# Substitutions in an antibody Fv designed against a Pseudonocardia Dabb family protein

Target, a Dabb family protein from Pseudonocardia sp. (possibly one domain of it): MIQHMVMMKFAASADAAQRAECVRRMAALPEQIDFLKDYDVGVDELNIATSWDVGMLIRFESMEQLTEFRDHPAHRSAQQYSMPYIASMASVDFELASAPAH

Starting Fv: VH: EVQLQESGPSLVKPSQTLSLTCSVTGVSRRSYIYNWIRKFPGNKFEYMGYIFSPIYILYNPSLKSRISFTRDTSKNQFYLKLNSVTTEDTATYYCAIGDLPIWGAGTTVTVSS VL: DVVMTQSPVSLPVSLGDQASISCRSSQSILDSSGDTRLHWFLQKPGQSPKLLIYKVSNRYSGVPDRFSGSGSGTDFTFKISRVEAEDLGVYFCFQDLEGLMTFGGGTKLEIK

Predicted complex (target, then binder):
């Protein structure tokens, strides 16, 4: 099990409508990518100096599935749409053990 | 599988506020785009807008002075309020989730004295 | 805003015929990612709307391959290769380029 974590910060030039459309398209990816089962998108509500704007939590069964996600046409389209409005992006990917059965 | 059910009054008097609830079951994710759409007599659909979060909401500009969306994620419900209704707000109201949306069954609301 | 125009308003057919429905947008609905945001759904009498085709030509999950979509620019076509009785109802195109959906007026598919 691979945990994929992403944080994004919008460019100052991105207006509220542009930001909202980016989030809408990110939130919709599981509708076009059938293996996205454990997929969460959230927007920051704390709004402090260390806050970023958008967070994504995605679990993949394998590194191959993560690669398939990154190369998927739907993901590439959402990324291409958002690119002019994103100032910064950070990610971390790490292996998770299976949840304890007991 | 995902199912949506609209609930609320079937008859509302002019100038009152229409309040509708969408109850969602069978969801596999914690975050969705939550939509409201209405269908007028004569097969004319109008998109009312969506809510994603308290700060990411789209309202149809033709309605934005009269409409508000809210949601309660703990109940898997989202809500429509439409103020100052007229007979022209008589329609079937649908809730839907996603941007290729899965639609509810719809609820018919008549605005009449 | 973006006006969607469908023709014909009514399309009488015999079972087994090919059906063809036209949709035209008042302006381009091509987004900056290269996707054309044109979609099709069916509403059968007494039922909720069901998505059929998204982004011009992609069939939604569970949609039979007798349904297809095509087009470019502002002109789009939806086709049924062999009409079945279960296909009767009203077909709509819609766009969601900037998130605010707009809908065609519908095309009623009915028996001659």
């Amino acid at each position: 099990m691979i945990q994929h974590m992403v944080m994004m910060k919008f460019a100052a030039s991105a207006d509220a409508a542009q930001r909202a459309e980016c989030v809408r398209r990110m939130a919709a990816l599981p509708e076009q990518i059938d293996f996205l089962k454990d997929y969460d998108v959230g927007v920051d509500e704390l709004n402090i100096a260390t806050s970023w704007d958008v967070g994504m939590l995605i679990r993949f069964e394998s590194m191959e599935q993560l690669t398939e996600f990154r190369d998927h046409p739907a993901h590439r389209s959402a990324q291409q749409y958002s690119m002019p409005y994103i100032a910064s992006m950070a990610s971390v990917d790490f292996e998770l053990a299976s949840a304890p059965a007991h | 599988e995902v199912q949506l059910q609209e609930s609320g009054p079937s008859l509302v008097k002019p100038s009152q506020t229409l309040s509708l609830t969408c109850s969602v079951t069978g969801v596999s994710r914690r975050s969705y785009i939550y939509n409201w759409i209405r269908k007028f007599p004569g097969n004319k659909f109008e998109y009312m807008g969506y809510i994603f979060s308290p700060i990411y909401i789209l309202y149809n500009p033709s309605l934005k002075s009269r409409i508000s969306f809210t949601r309660d994620t703990s109940k898997n419900q989202f809500y429509l309020k439409l103020n100052s209704v007229t007979t022209e707000d008589t329609a079937t109201y649908y809730c839907a989730i996603g941007d290729l949306p899965i639609w509810g069954a719809g609820t018919t609301v008549t605005v009449s004295s | 805003d973006v006006v969607m125009t469908q023709s014909p308003v009514s399309l009488p057919v015999s079972l087994g015929d090919q059906a063809s429905i036209s949709c035209r947008s008042s302006q381009s609905i091509l987004d900056s990612s290269g996707d054309t945001r044109l979609h099709w759904f069916l509403q059968k009498p007494g039922q909720s709307p069901k998505l059929l085709i998204y982004k011009v030509s992609n069939r939604y999950s569970g949609v039979p391959d007798r349904f297809s979509g095509s087009g470019s620019g502002t002109d789009f076509t939806f086709k049924i290769s062999r009409v079945e009785a279960e296909d009767l109802g009203v077909y709509f195109c819609f766009q969601d380029l900037e998130g605010l959906m707009t809908f065609g007026g519908g095309t009623k598919l009915e028996i001659k």

The site spans a helical stretch from R19 to Q32, the segment from K37 to E45 with its strand, and a second helix bearing S77, Q80 and Y81. It mixes nonpolar residues (A20, V23, A27, A28, V41, V43) with charged ones (R24, R25, E31, D40).

Numbering is sequential along each chain. Binder residues are labelled heavy or light, and unlabelled residues belong to the target. All structures and changes in binding described here are computed, not measured. Each round modifies, and is compared with, the best design so far.

## Round 1: heavy Y50A and heavy L100A

With heavy Y50A and L100A, the binder is predicted to hold the target far more loosely. Heavy Y50, in CDR-H2, originally hydrogen-bonds to the A20 backbone and lies against R24. Heavy L100, in CDR-H3, touches E31 and bonds to it through its own backbone. The variant cannot be placed reliably on the target, so its contacts and each substitution's share of the loss are unknown.

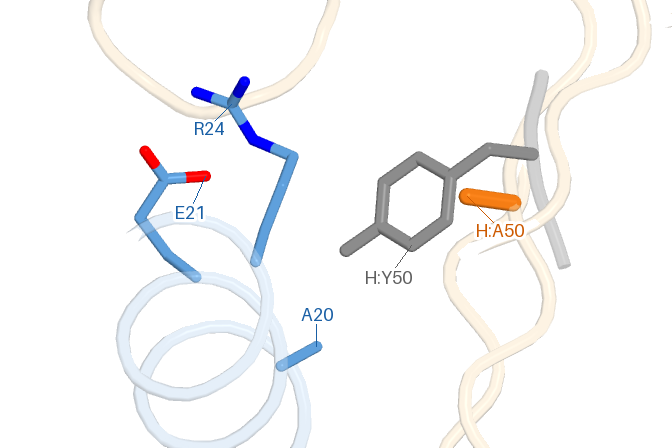
Heavy Y50A near A20, E21 and R24, with the old side chain gray, the new one orange and target residues blue. The close-ups each come from a single predicted structure, whose polar contacts are dashed; the description keeps to bonds found in a majority of the models.

## Round 2: heavy S28R and heavy L58I

In the heavy S28R and L58I variant, predicted recognition of the target improves. Heavy position 28, in CDR-H1, only grazes K37 with either side chain. In CDR-H2, heavy I58 meets A20, where leucine makes no lasting contact. Heavy I55 also reaches V43, while light Y54 leaves Q32. Better nonpolar packing may explain the gain, though this round cannot separate the substitutions. Both are carried forward.

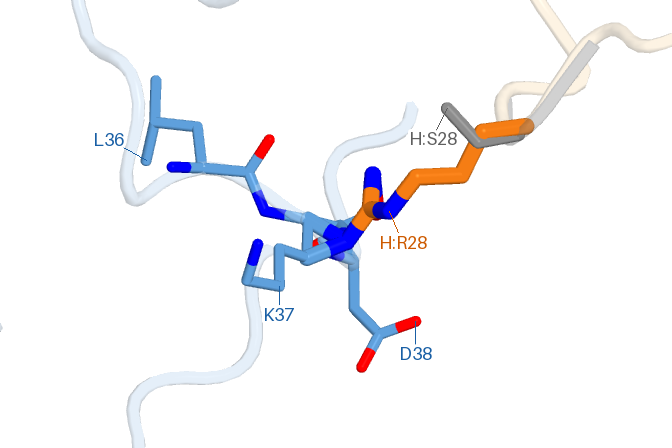
Heavy S28R near L36, K37 and D38.

## Round 3: light S33Q

Light S33Q is expected to weaken the complex greatly. This CDR-L1 serine nestles against S77, Q80 and Y81, whereas glutamine keeps only Q80 and Y81. Hydrogen bonds from light K55 to Q32, light D96 to R24 and light L97 to R25 also disappear, suggesting that the longer side chain displaces the light chain.

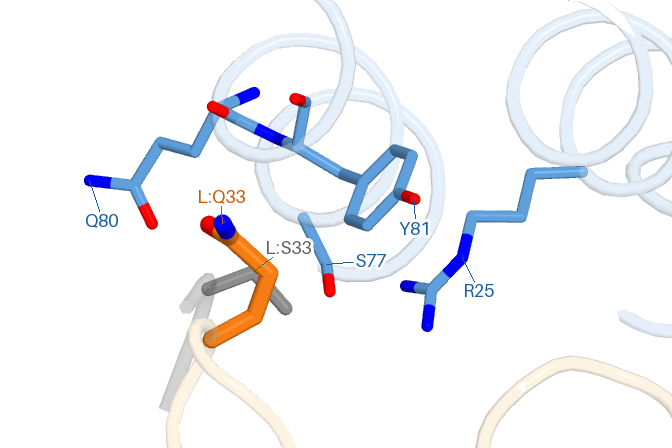
Light S33Q near R25, S77, Q80 and Y81.

## Round 4: heavy R29G

Heavy R29G loosens predicted binding. The CDR-H1 arginine rests on P30, while glycine merely brushes D40. Heavy R30 trades its salt bridge with D40 for a backbone hydrogen bond, and heavy I55 leaves V43. Glycine may cost the loop its shape as well as a contact.

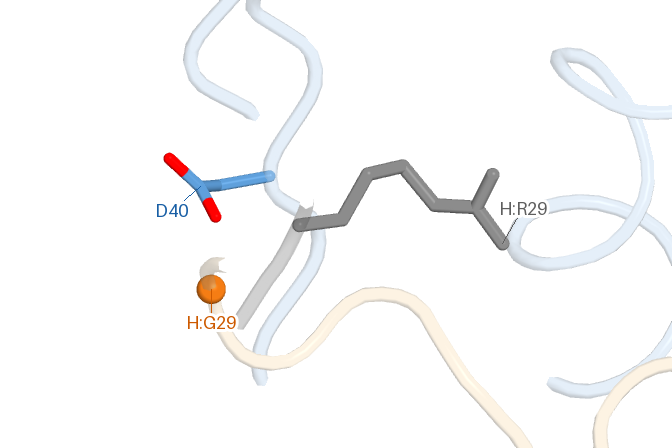
Heavy R29G near D40, with the old binder superposed on the new pose.

## Round 5: heavy R28T

In the heavy R28T variant, modelled recognition about equals that of the best design so far. Threonine, like arginine, only skims K37, and the lost contact between heavy I55 and V43 has no evident cost. Heavy R28 is kept.

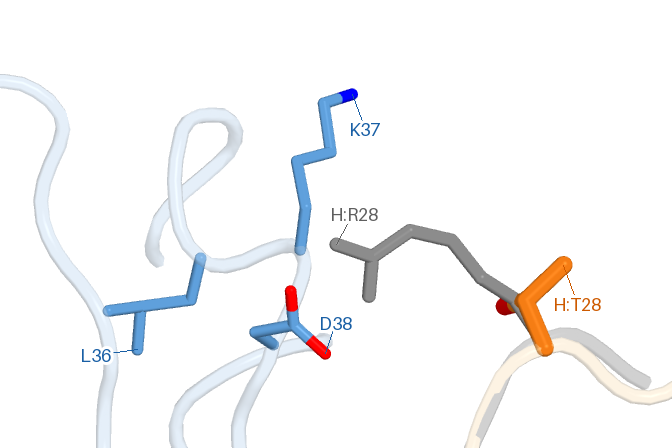
Heavy R28T near L36, K37 and D38.

## Round 6: light G99Y

Light G99Y is expected to weaken the complex. Both glycine and tyrosine at this CDR-L3 position make only marginal contact with E21 and R24, so the contacts do not explain the loss.

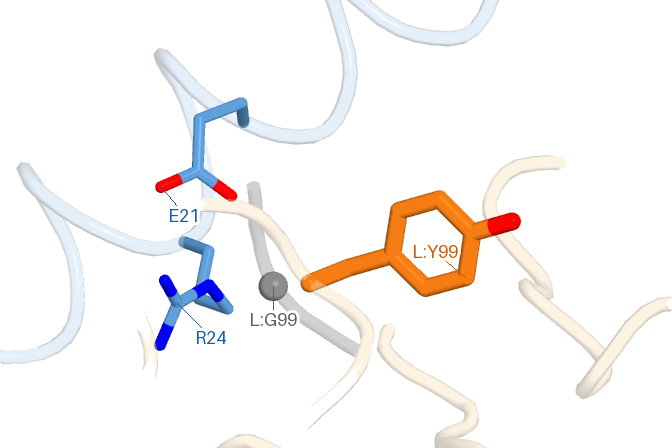
Light G99Y near E21 and R24.

## Round 7: heavy R28K

With heavy R28K, the binder is predicted to bind about as tightly as before. Lysine also stays at the fringe of K37, and arginine is retained. This tolerance hints that heavy L58I matters more in round 2, although it is never tested alone.

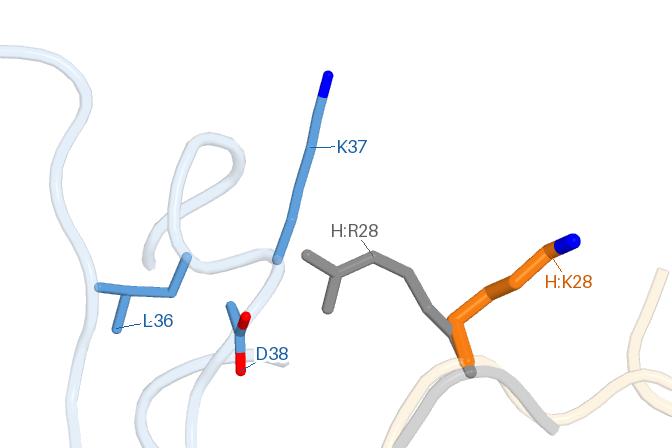
Heavy R28K near L36, K37 and D38.

## Round 8: heavy Y50V

In the heavy Y50V variant, computed recognition is far poorer. Valine cannot supply the tyrosine's hydrogen bond to the A20 backbone and scarcely reaches R24. Light D96 and L97 also lose their backbone bonds to R24 and R25. The tyrosine's reach and hydroxyl probably help seat both chains on the helix.

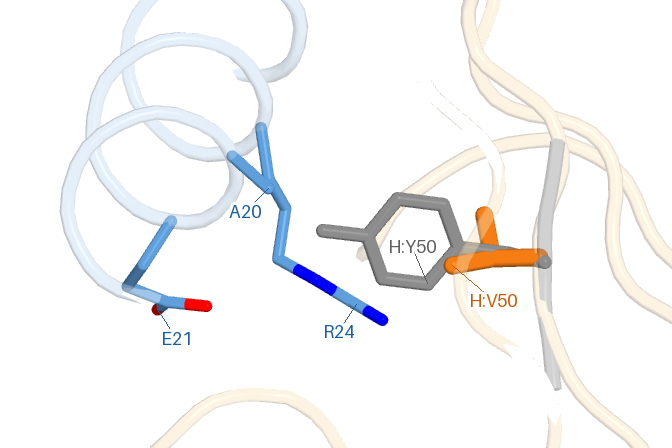
Heavy Y50V near A20, E21 and R24.

## Round 9: heavy L100R and light D31K

Heavy L100R with light D31K is expected to weaken the complex severely. Heavy R100 keeps the backbone bond to E31 and adds packing there, but no salt bridge. In CDR-L1, light D31 pairs with R25, whereas lysine sets a positive charge beside it and leans on Y81, which light S33 no longer contacts. The charge reversal is the likelier cause, but it is not isolated.

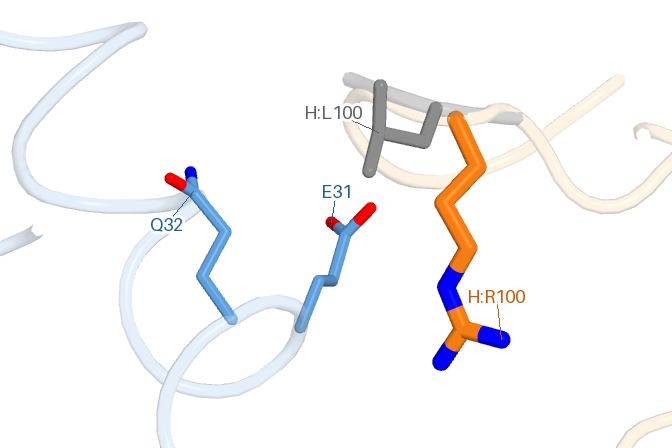
Heavy L100R near E31 and Q32.

## Round 10: heavy D99I

Heavy D99I tightens predicted binding. The CDR-H3 aspartate forms a salt bridge with R24, touches A28 and bonds to E31 through its backbone. Isoleucine gives up the salt bridge but lies against both R24 and A28, keeping the backbone bond. A compact nonpolar group plausibly suits alanine and the arginine's aliphatic stem, especially as light D96 still pairs with the R24 charge. Heavy R28 now sits near the like-charged K37. The substitution is carried forward.

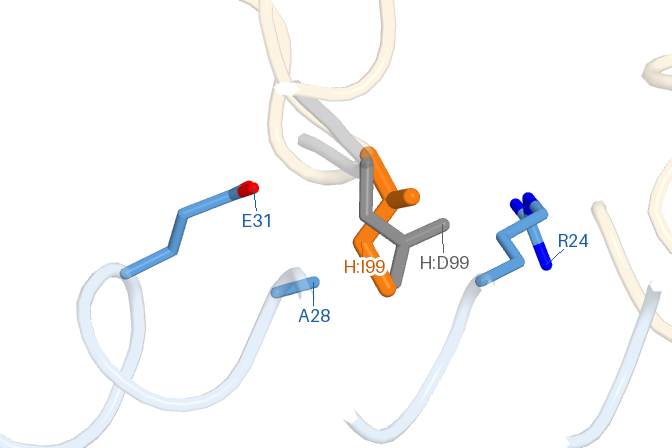
Heavy D99I near R24, A28 and E31.

## Round 11: heavy I58V and heavy G98L

In the heavy I58V and G98L variant, predicted recognition falls sharply. The shorter heavy V58 nearly loses A20. In CDR-H3, heavy L98 presses on E31, which glycine only grazes. Backbone bonds from heavy L100 to E31 and light S32 to Q80 are lost. Crowding at E31, thinner packing at A20, or both could be responsible.

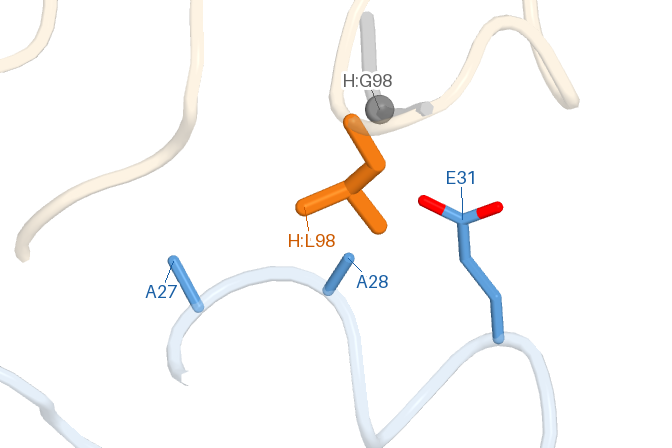
Heavy G98L near A27, A28 and E31.

## Round 12: heavy I99Y

Heavy I99Y is expected to weaken the complex greatly. Tyrosine keeps the isoleucine's contacts with R24, A28 and E31 and extends to Q32. Heavy R29 gains a salt bridge with E31, while light R37 comes off R25. The contacts do not readily explain so large a loss, though the ring may be too bulky here.

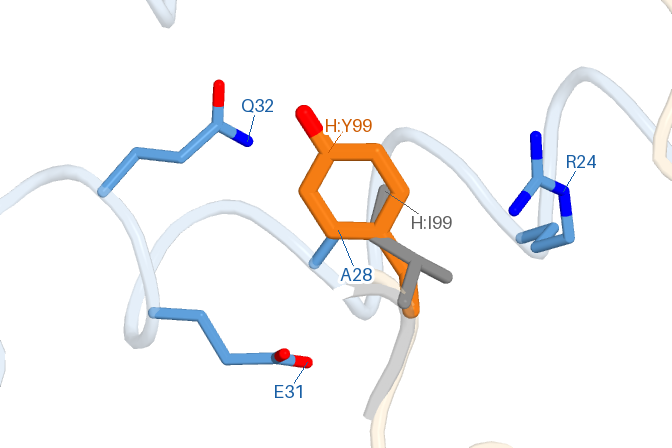
Heavy I99Y near R24, A28, E31 and Q32.

## Round 13: heavy F52Y and heavy I55T

With heavy F52Y and I55T, both in CDR-H2, predicted binding is much looser. Heavy F52 covers V23, A27, V41 and V43. Tyrosine keeps V23 and A27 but hydrogen-bonds to the V41 backbone, and heavy S31 loses its own bond there. Heavy T55 all but loses the isoleucine's contact with V43. Added polarity seems ill suited to this hydrophobic patch, though neither substitution is isolated.

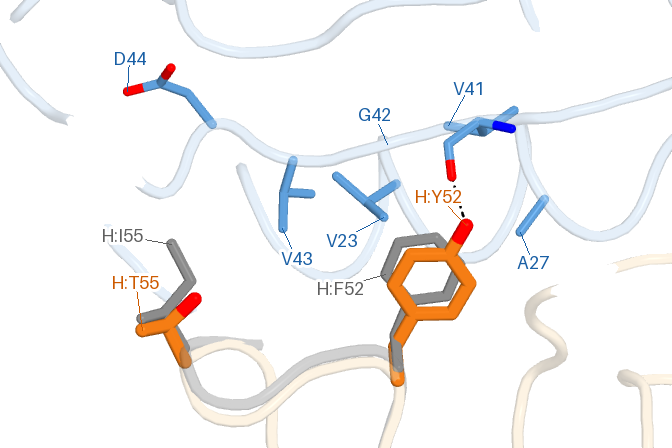
Heavy F52Y and I55T near V23, A27, V41, G42, V43 and D44.

## Round 14: heavy R30W and heavy Y50K

In the heavy R30W and Y50K variant, modelled recognition is far poorer. Tryptophan cannot replace the salt bridge from heavy R30, in CDR-H1, to D40. Lysine removes the ring that meets A20 and R24, and could be repelled by that arginine. No dependable pose emerges, so these explanations rest on the earlier contacts.

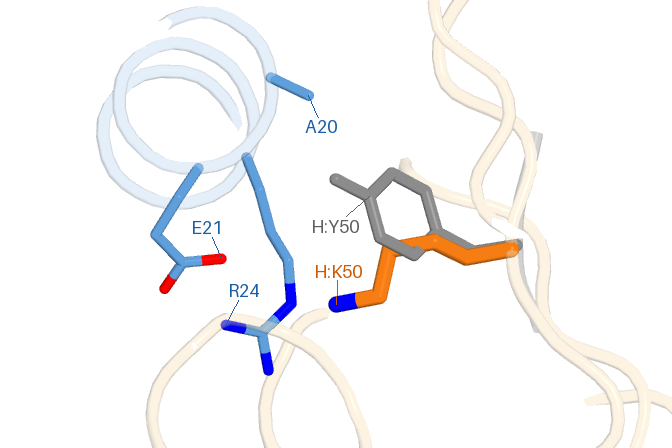
Heavy Y50K near A20, E21 and R24, with the variant superposed on the earlier design's pose.

## Round 15: light S32N and light G99V

Light S32N with light G99V is expected to weaken the complex. In CDR-L1, the backbone bond from light S32 to Q80 gives way to asparagine touching Y81 and bonding to its backbone. Light V99 loses the glycine's faint contact with E21 and R24, and light R37 leaves R25. Either substitution could be responsible, although the result echoes light G99Y.

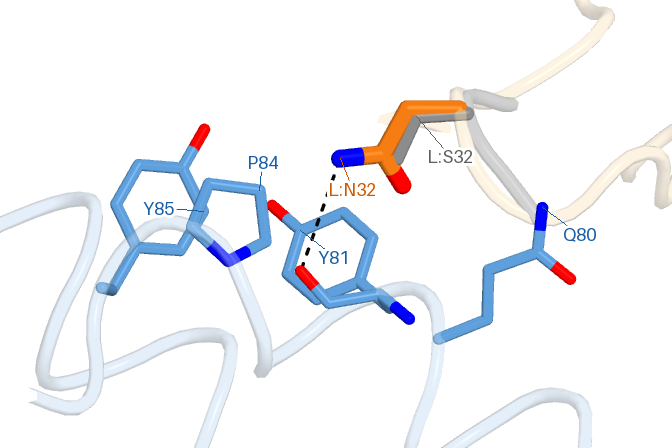
Light S32N near Q80, Y81, P84 and Y85.

## Round 16: heavy I33Q

Heavy I33Q loosens predicted binding. The CDR-H1 isoleucine contacts R24 and A27, whereas glutamine retains only R24. A polar amide is probably a poorer partner for the A27 methyl group.

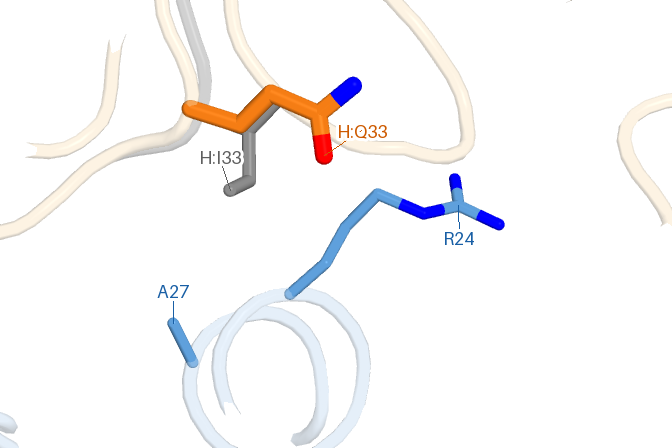
Heavy I33Q near R24 and A27.

## Round 17: heavy F52D

In the heavy F52D variant, computed recognition is far poorer. Aspartate keeps V23 but loses A27, V41 and V43. New contacts from heavy S53 to V43 and heavy Y56 to F10 do not compensate. Replacing the ring with a small charged group likely leaves the hydrophobic patch poorly covered.

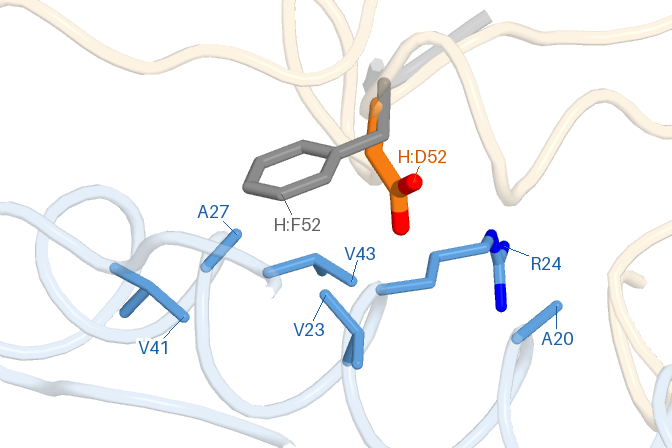
Heavy F52D near A20, V23, R24, A27, V41 and V43.

## Round 18: heavy S31D and heavy Y56F

Heavy S31D with heavy Y56F is expected to weaken the complex. In CDR-H2, heavy F56 preserves the tyrosine's contacts with R19, A20, V23 and V43. In CDR-H1, heavy D31 keeps the serine's bond to the V41 backbone but brings negative charge against D40, whose salt bridge with heavy R30 is lost. Repulsion is a plausible cause, though the missing hydroxyl at heavy position 56 may contribute.

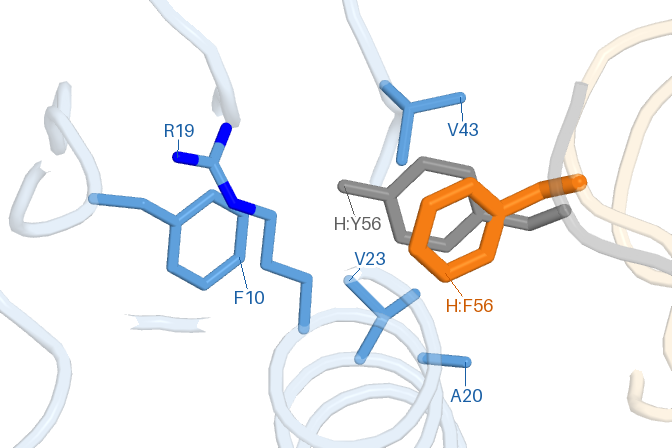
Heavy Y56F near F10, R19, A20, V23 and V43.

## Final design

The best design overall comes from round 10 and carries heavy S28R, L58I and D99I. It is predicted to bind far better than the starting Fv, with a confidently modelled interface.

Final sequence: VH: EVQLQESGPSLVKPSQTLSLTCSVTGVRRRSYIYNWIRKFPGNKFEYMGYIFSPIYIIYNPSLKSRISFTRDTSKNQFYLKLNSVTTEDTATYYCAIGILPIWGAGTTVTVSS VL: DVVMTQSPVSLPVSLGDQASISCRSSQSILDSSGDTRLHWFLQKPGQSPKLLIYKVSNRYSGVPDRFSGSGSGTDFTFKISRVEAEDLGVYFCFQDLEGLMTFGGGTKLEIK

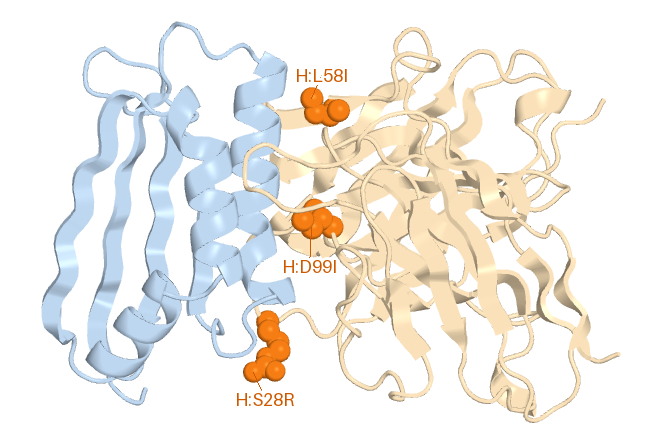
The final complex, with the target pale blue, the binder pale orange and side chains that differ from the start as orange spheres.

## What the target wants from a binder

The predictions favor hydrophobic cover of V23, A27, V41 and V43, centred on heavy F52 and flanked by heavy I33, I55 and Y56, with heavy I58 against A20. They favor tyrosine at heavy position 50, reaching both R24 and the A20 backbone. At heavy position 99, isoleucine against R24 and A28 outperforms both aspartate and tyrosine.

Around this core, the favored design pairs heavy R30 with D40, light D31 with R25 and light D96 with R24, and offers CDR-H3 backbone to E31. Arginine is preferred to glycine at heavy position 29, whereas heavy position 28 accepts arginine, lysine or threonine.

The predictions argue against polar groups at heavy positions 33 and 52, shrinking heavy Y50, and enlarging light S33 or light G99. With less certainty, because the evidence comes from paired substitutions, they also discourage bulk at heavy G98, a positive residue at light position 31 and a negative one at heavy position 31.